# A nanobody along the edge of a DUF6898 strand

The surface covered by this nanobody centred on an exposed β-strand of a DUF6898 domain-containing protein from Hyphomicrobiales. An acidic loop led into the strand, and a helix lay beside it.

Target sequence: MKSPPFSDPNEPDLGEVYLEMTSIGGALKVSAIHVATGVEVSSMAPANAARADLQRLMLGKLRARLKREGRI

Starting nanobody: QVQLQESGGGLVQAGGSLRLSCAASGILVSIVNVAWYRQTPGKQRERIAIIYSGGSIYYVDSVKGRFTISRDDAKNTMYLQMNSLIPEDTAVYYCNLEEPDGKVVYMFWGRGTQVTVSS

All structures and binding changes described here were computed predictions, not laboratory observations. Numbering is sequential along each chain and follows no antibody scheme.

The binder's third hypervariable loop, CDR3, paired with the strand through backbone hydrogen bonds to target Val17, Leu19 and Met21. Each variant was made from the best design so far, called the parent.

## Both faces of the paired strands

The first variant had tryptophan in place of Glu99, glutamate in place of Val105, asparagine in place of Tyr106 and glutamate in place of Phe108. Glu99 had formed a salt bridge with target Arg51, and Val105 had rested against target Glu16 and Tyr18. Both aromatic rings had touched target Met21 and Arg51, with Tyr106 also reaching Leu19 and Gln55.

The modelled interaction became far weaker, and no reliable binding pose emerged. Losing a salt bridge and three packing side chains together probably removed too much support.

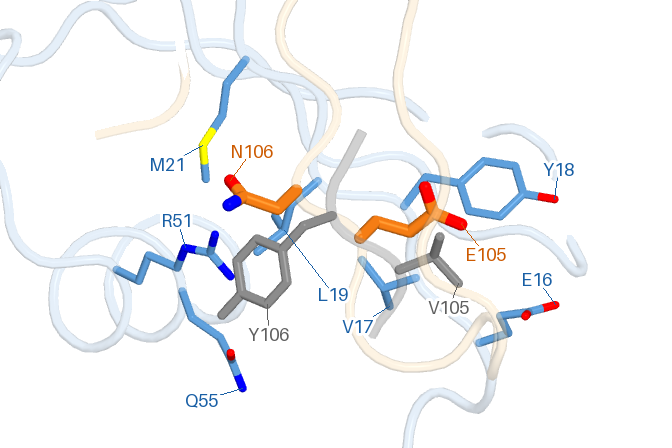
Glutamate in place of Val105 and asparagine in place of Tyr106, overlaid on the parent's pose, with old side chains gray, new ones orange and target residues, including Tyr18, Leu19 and Arg51, blue. Here and below, any dashes link polar atoms that lie close in one sampled model; the text goes by what most predictions agree on, which may be fewer bonds.

Next came methionine in place of Ile27, leucine in place of Lys103, phenylalanine in place of Val104 and serine in place of Phe108. Ile27, in the binder's CDR1, had only grazed target Arg51. Lys103 had touched target Gly15 and formed a salt bridge with Asp13, while Val104 covered target Leu19 and Phe108 met Met21 and Arg51.

This set weakened the modelled interaction greatly, leaving the binder's placement uncertain. No single substitution could be blamed.

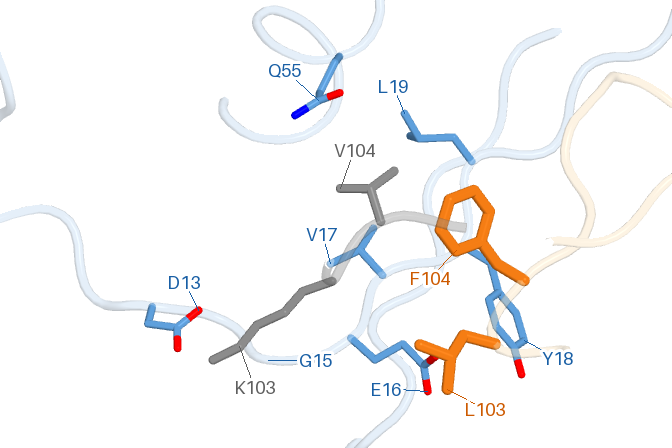
Leucine in place of Lys103 and phenylalanine in place of Val104, overlaid on the parent's pose near target Asp13, Gly15 and Leu19.

Methionine in place of Val104 changed just one side chain, which had lain against target Leu19. The modelled interaction was much weaker, with no dependable pose. Valine branches at its β-carbon and favors an extended backbone, so flexible methionine may have supported the strand pairing less well.

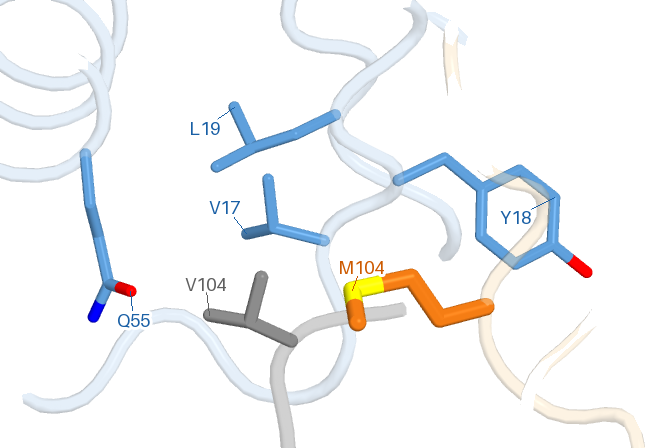
Methionine in place of Val104, overlaid on the parent's pose beside target Val17, Leu19 and Gln55.

Another variant combined methionine in place of Ile27, aspartate in place of Lys103, leucine in place of Val105 and glutamate in place of Tyr106. On the target, the old residues had respectively brushed Arg51, paired with Asp13, touched Glu16 and Tyr18, and spanned the strand and helix.

A large loss of modelled strength followed, and the complex could not be placed with confidence. Added negative charge plausibly suited this already acidic stretch of the target poorly.

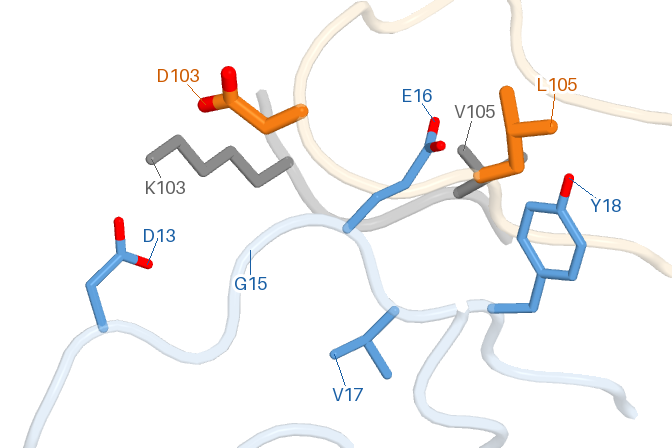
Aspartate in place of Lys103 and leucine in place of Val105, overlaid on the parent's pose near target Asp13, Glu16 and Tyr18.

## Between the strand and the helix

Isoleucine in place of Val104 added one carbon at the contact with target Leu19. The modelled interaction got stronger, and this variant became the parent. Ile104 kept that contact and also reached target Val17 and Leu59, the latter on the helix. It probably filled more hydrophobic space while preserving β-branching.

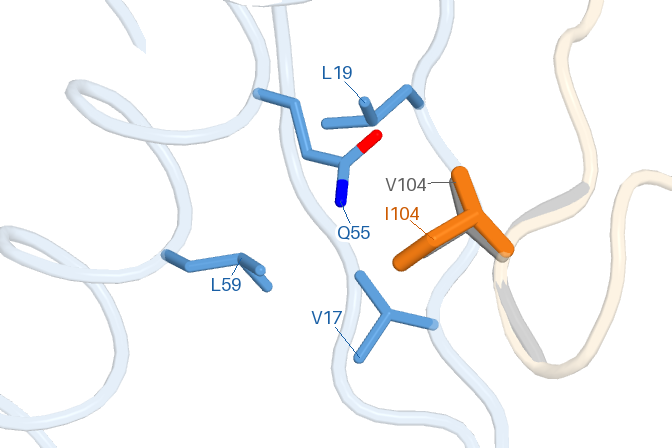
Isoleucine in place of Val104 among target Val17, Leu19, Gln55 and Leu59.

The new parent received threonine in place of Lys103, serine in place of Ile104, arginine in place of Tyr106 and isoleucine in place of Phe108. The replaced residues had covered a path from target Gly15 across Leu19 and Met21 to the helix.

The modelled interaction weakened sharply, and no trustworthy pose remained. Serine may have left hydrophobic space empty, and arginine may have been repelled by target Arg51, but these effects were not separated.

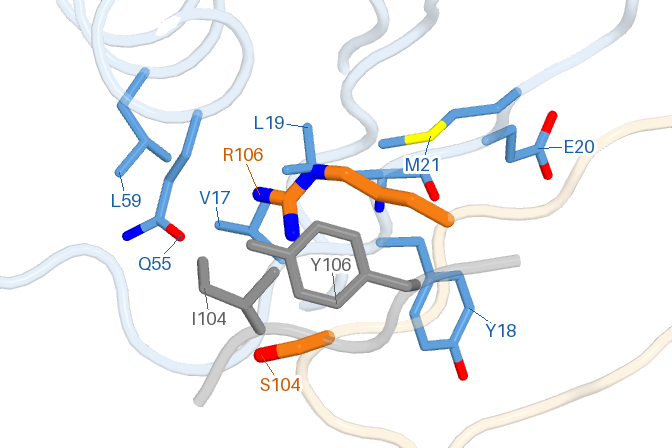
Arginine in place of Tyr106 and serine in place of Ile104, overlaid on the parent's pose near target Leu19, Met21 and Leu59.

Tryptophan in place of Ile104 put a double ring where isoleucine had met target Val17, Leu19 and Leu59. The result was a far weaker modelled interaction without a settled pose. Together with the methionine result, this suggested that shape mattered here more than hydrophobicity alone.

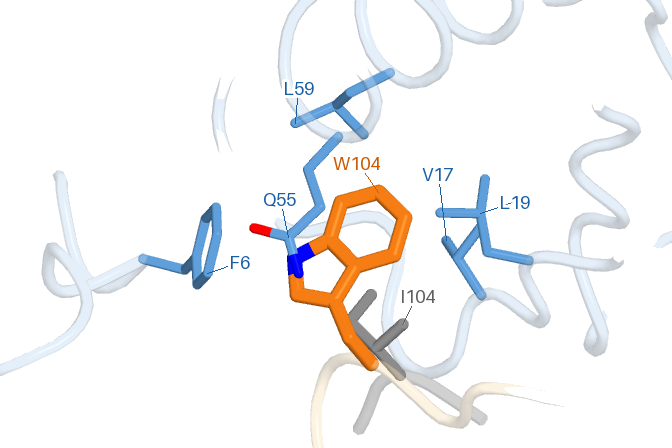
Tryptophan in place of Ile104, with target Phe6, Val17, Leu19 and Leu59.

Glutamate in place of Tyr106 replaced a residue that had lain against target Leu19, Met21 and Arg51 and hydrogen-bonded to Gln55. The modelled interaction got weaker.

Glu106 still touched target Leu19 and Met21, kept the hydrogen bond and gained a salt bridge with Arg51. Binder Asp101 also acquired a hydrogen bond to target Gln55. The extra polar contacts apparently did not repay the loss of a broad ring over a hydrophobic surface.

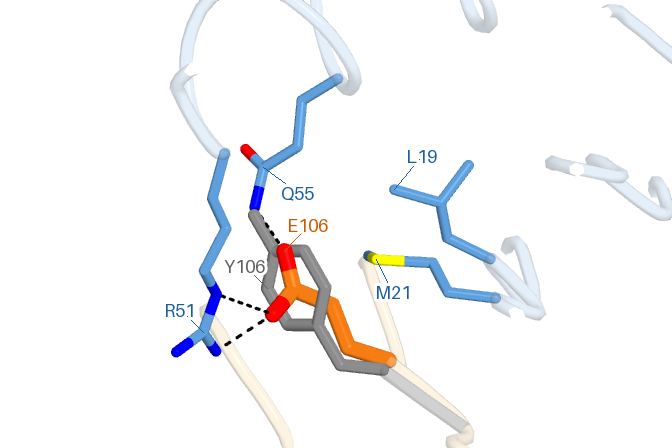
Glutamate in place of Tyr106 beside target Leu19, Met21, Arg51 and Gln55.

Glutamate in place of Phe108 introduced the same charge where a ring had contacted target Met21 and Arg51. Here the modelled interaction became much weaker, and no pose was convincing. Any attraction to the arginine seemed insufficient to replace nonpolar cover for the methionine.

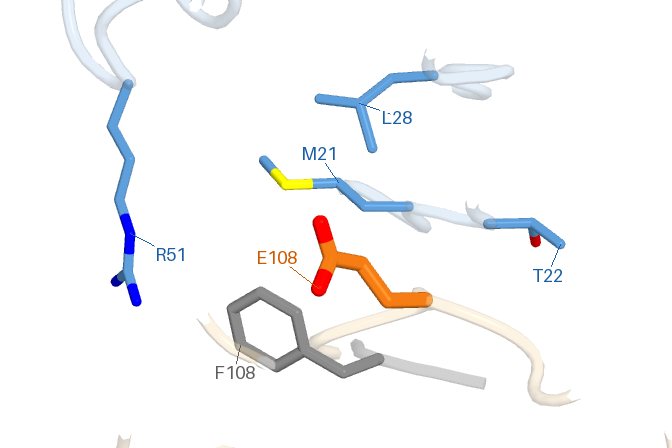
Glutamate in place of Phe108, overlaid on the parent's pose near target Met21, Leu28 and Arg51.

## The two ends of the strand

Leucine in place of Lys103 altered a residue that, in this parent, touched target Gly15 and made a backbone hydrogen bond with Val17. Modelled strength fell steeply, leaving no reliable pose. Lysine's charge may have mattered near the acidic loop, although this parent's contacts did not include the earlier salt bridge to target Asp13.

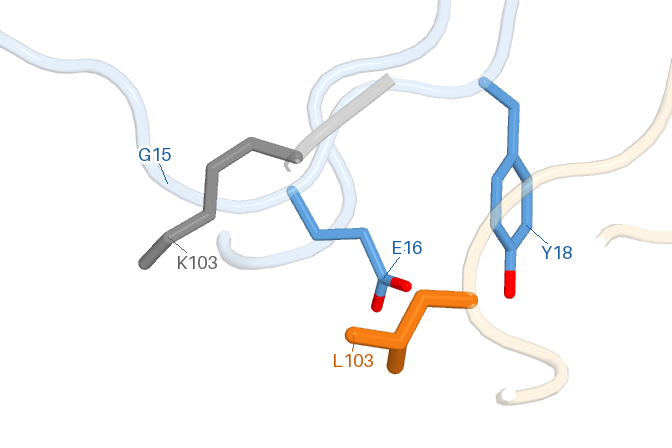
Leucine in place of Lys103, overlaid on the parent's pose beside target Gly15, Glu16 and Tyr18.

At the other end, leucine in place of Phe108 exchanged the ring against target Met21 and Arg51 for a smaller nonpolar group. The modelled interaction was far weaker and the binding geometry unresolved. Leucine perhaps lacked the necessary reach or shape.

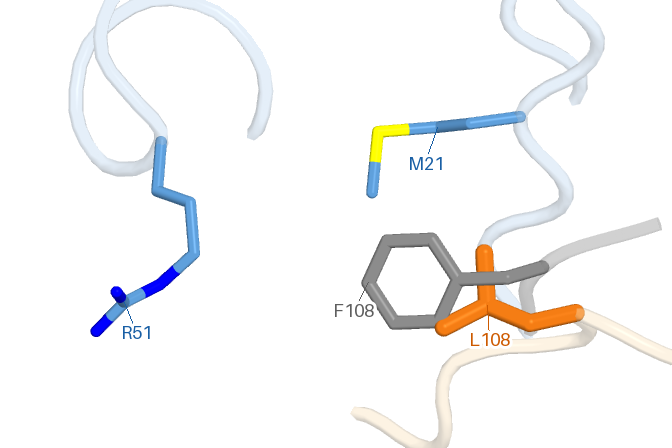
Leucine in place of Phe108, with target Met21 and Arg51.

The following variant carried valine in place of Glu99, arginine in place of Lys103, histidine in place of Val105 and aspartate in place of Tyr106. On the target, Glu99 had paired with Arg51, Lys103 had touched Gly15, Val105 had met Glu16 and Tyr18, and Tyr106 had covered Leu19, Met21 and Arg51.

These substitutions left the modelled interaction much weaker, with no credible pose. An acid at position 106 had already been unfavorable alone, but the other changes could also have contributed.

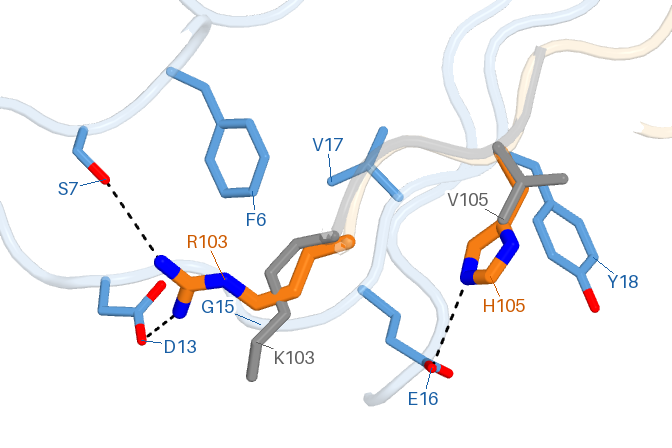
Arginine in place of Lys103 and histidine in place of Val105 near target Asp13, Gly15, Glu16 and Tyr18.

Arginine in place of Pro100 changed a CDR3 position that had made no consistent target contact. The modelled interaction became far stronger, and the substitution joined Ile104 in the parent.

Arg100 formed a salt bridge with target Glu16, while binder Trp109 lost its packing against target Glu20. The new charge pair was the likely benefit, though removing proline might also have relaxed the loop.

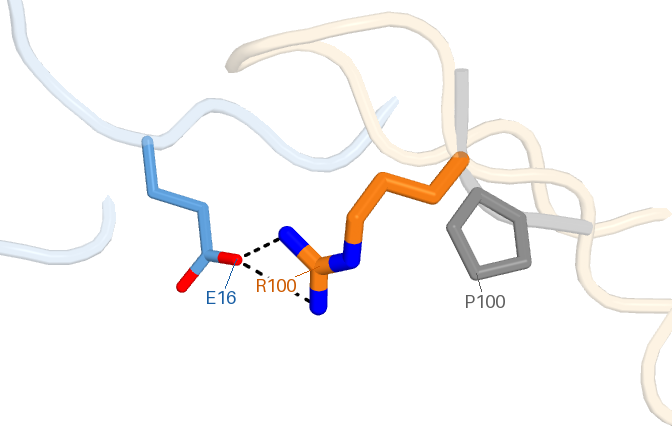
Arginine in place of Pro100, with target Glu16.

## The central patch and its charged rim

This parent was given asparagine in place of Ile27, isoleucine in place of Val105, tryptophan in place of Tyr106 and methionine in place of Phe108. Ile27 had skimmed target Arg51, and Val105 had touched target Glu16 and Tyr18. Both rings had contacted target Met21 and Arg51, with Tyr106 also meeting Leu19 and Gln55.

The modelled interaction strengthened, and all four substitutions were carried forward. Ile105 preserved valine's contacts, and Trp106 kept tyrosine's packing while trading the hydrogen bond with target Gln55 for packing against it. Met108 touched only target Met21, and Asn27 made no lasting contact. Binder Gln1 shifted its packing from target Ala47 to Met21 and Leu28 and hydrogen-bonded to the backbone of Ala49. Larger side chains at 105 and 106 may have improved the fit, but no substitution's contribution was isolated.

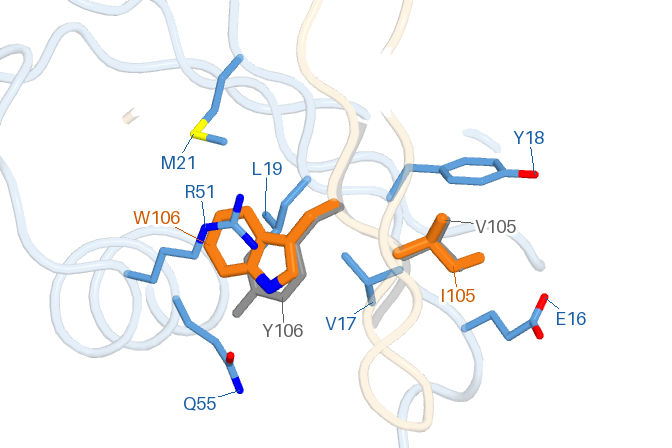
Tryptophan in place of Tyr106 and isoleucine in place of Val105, with target Glu16, Tyr18, Leu19, Met21, Arg51 and Gln55.

Tyrosine in place of Glu99 replaced the salt-bridge partner of target Arg51. This made the modelled interaction far weaker. Tyr99 scarcely reached the arginine, and binder Gln1 lost its hydrogen bond to target Ala49. The charge pair therefore appeared to be an important anchor.

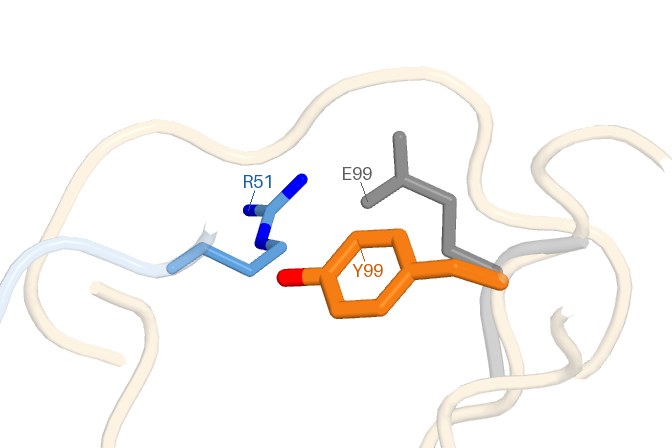
Tyrosine in place of Glu99, with target Arg51.

A further variant had glutamine in place of Glu99, leucine in place of Arg100, proline in place of Ile104 and leucine in place of Ile105. The charged residues had paired with target Arg51 and Glu16. In this parent, Ile104 had touched target Leu19, Gln55 and Leu59, and Ile105 had met target Glu16 and Tyr18.

The modelled interaction was greatly weakened, and no clear pose was found. Both salt bridges had become impossible, and proline probably distorted the pairing strand.

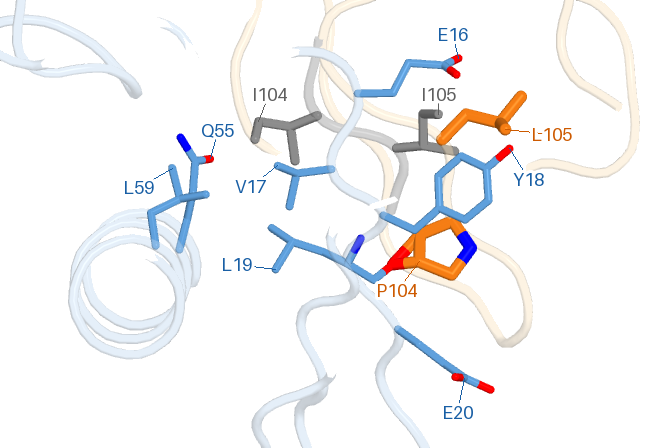
Leucine in place of Ile105 and proline in place of Ile104 near target Glu16, Tyr18, Leu19 and Leu59.

## The interface as a whole

The best design carried Asn27, Arg100, Ile104, Ile105, Trp106 and Met108. Its modelled interaction was far stronger than the starting nanobody's, and its interface was predicted with moderate confidence.

Final sequence: QVQLQESGGGLVQAGGSLRLSCAASGNLVSIVNVAWYRQTPGKQRERIAIIYSGGSIYYVDSVKGRFTISRDDAKNTMYLQMNSLIPEDTAVYYCNLEERDGKIIWMMWGRGTQVTVSS

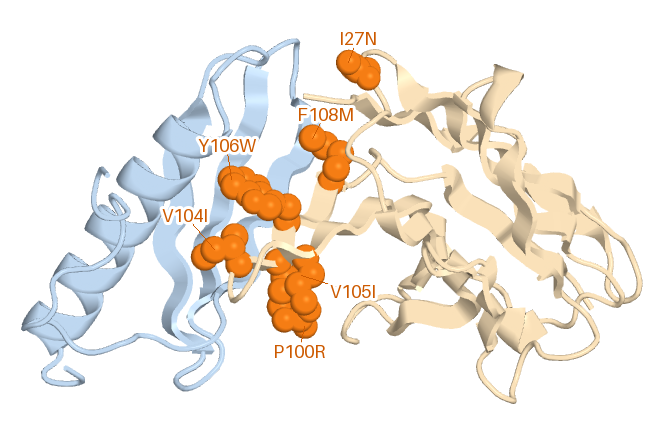
The whole final complex, with the target pale blue, the binder pale orange and side chains that differ from the start shown as orange spheres.

The predictions favored an extended CDR3 paired with the target's strand, with β-branched hydrophobic residues at binder positions 104 and 105 and an aromatic ring at 106. At 108, phenylalanine covered target Met21, as did methionine, which was tested only in combination. Complementary charges framed this core: binder Glu99 faced target Arg51, while binder Arg100 and Lys103 faced target Glu16 and Asp13.

The predictions disfavored giving up those charges, placing methionine or tryptophan at 104, using leucine at 108, or exchanging the packing at 106 or 108 for an acid, even with a target arginine nearby.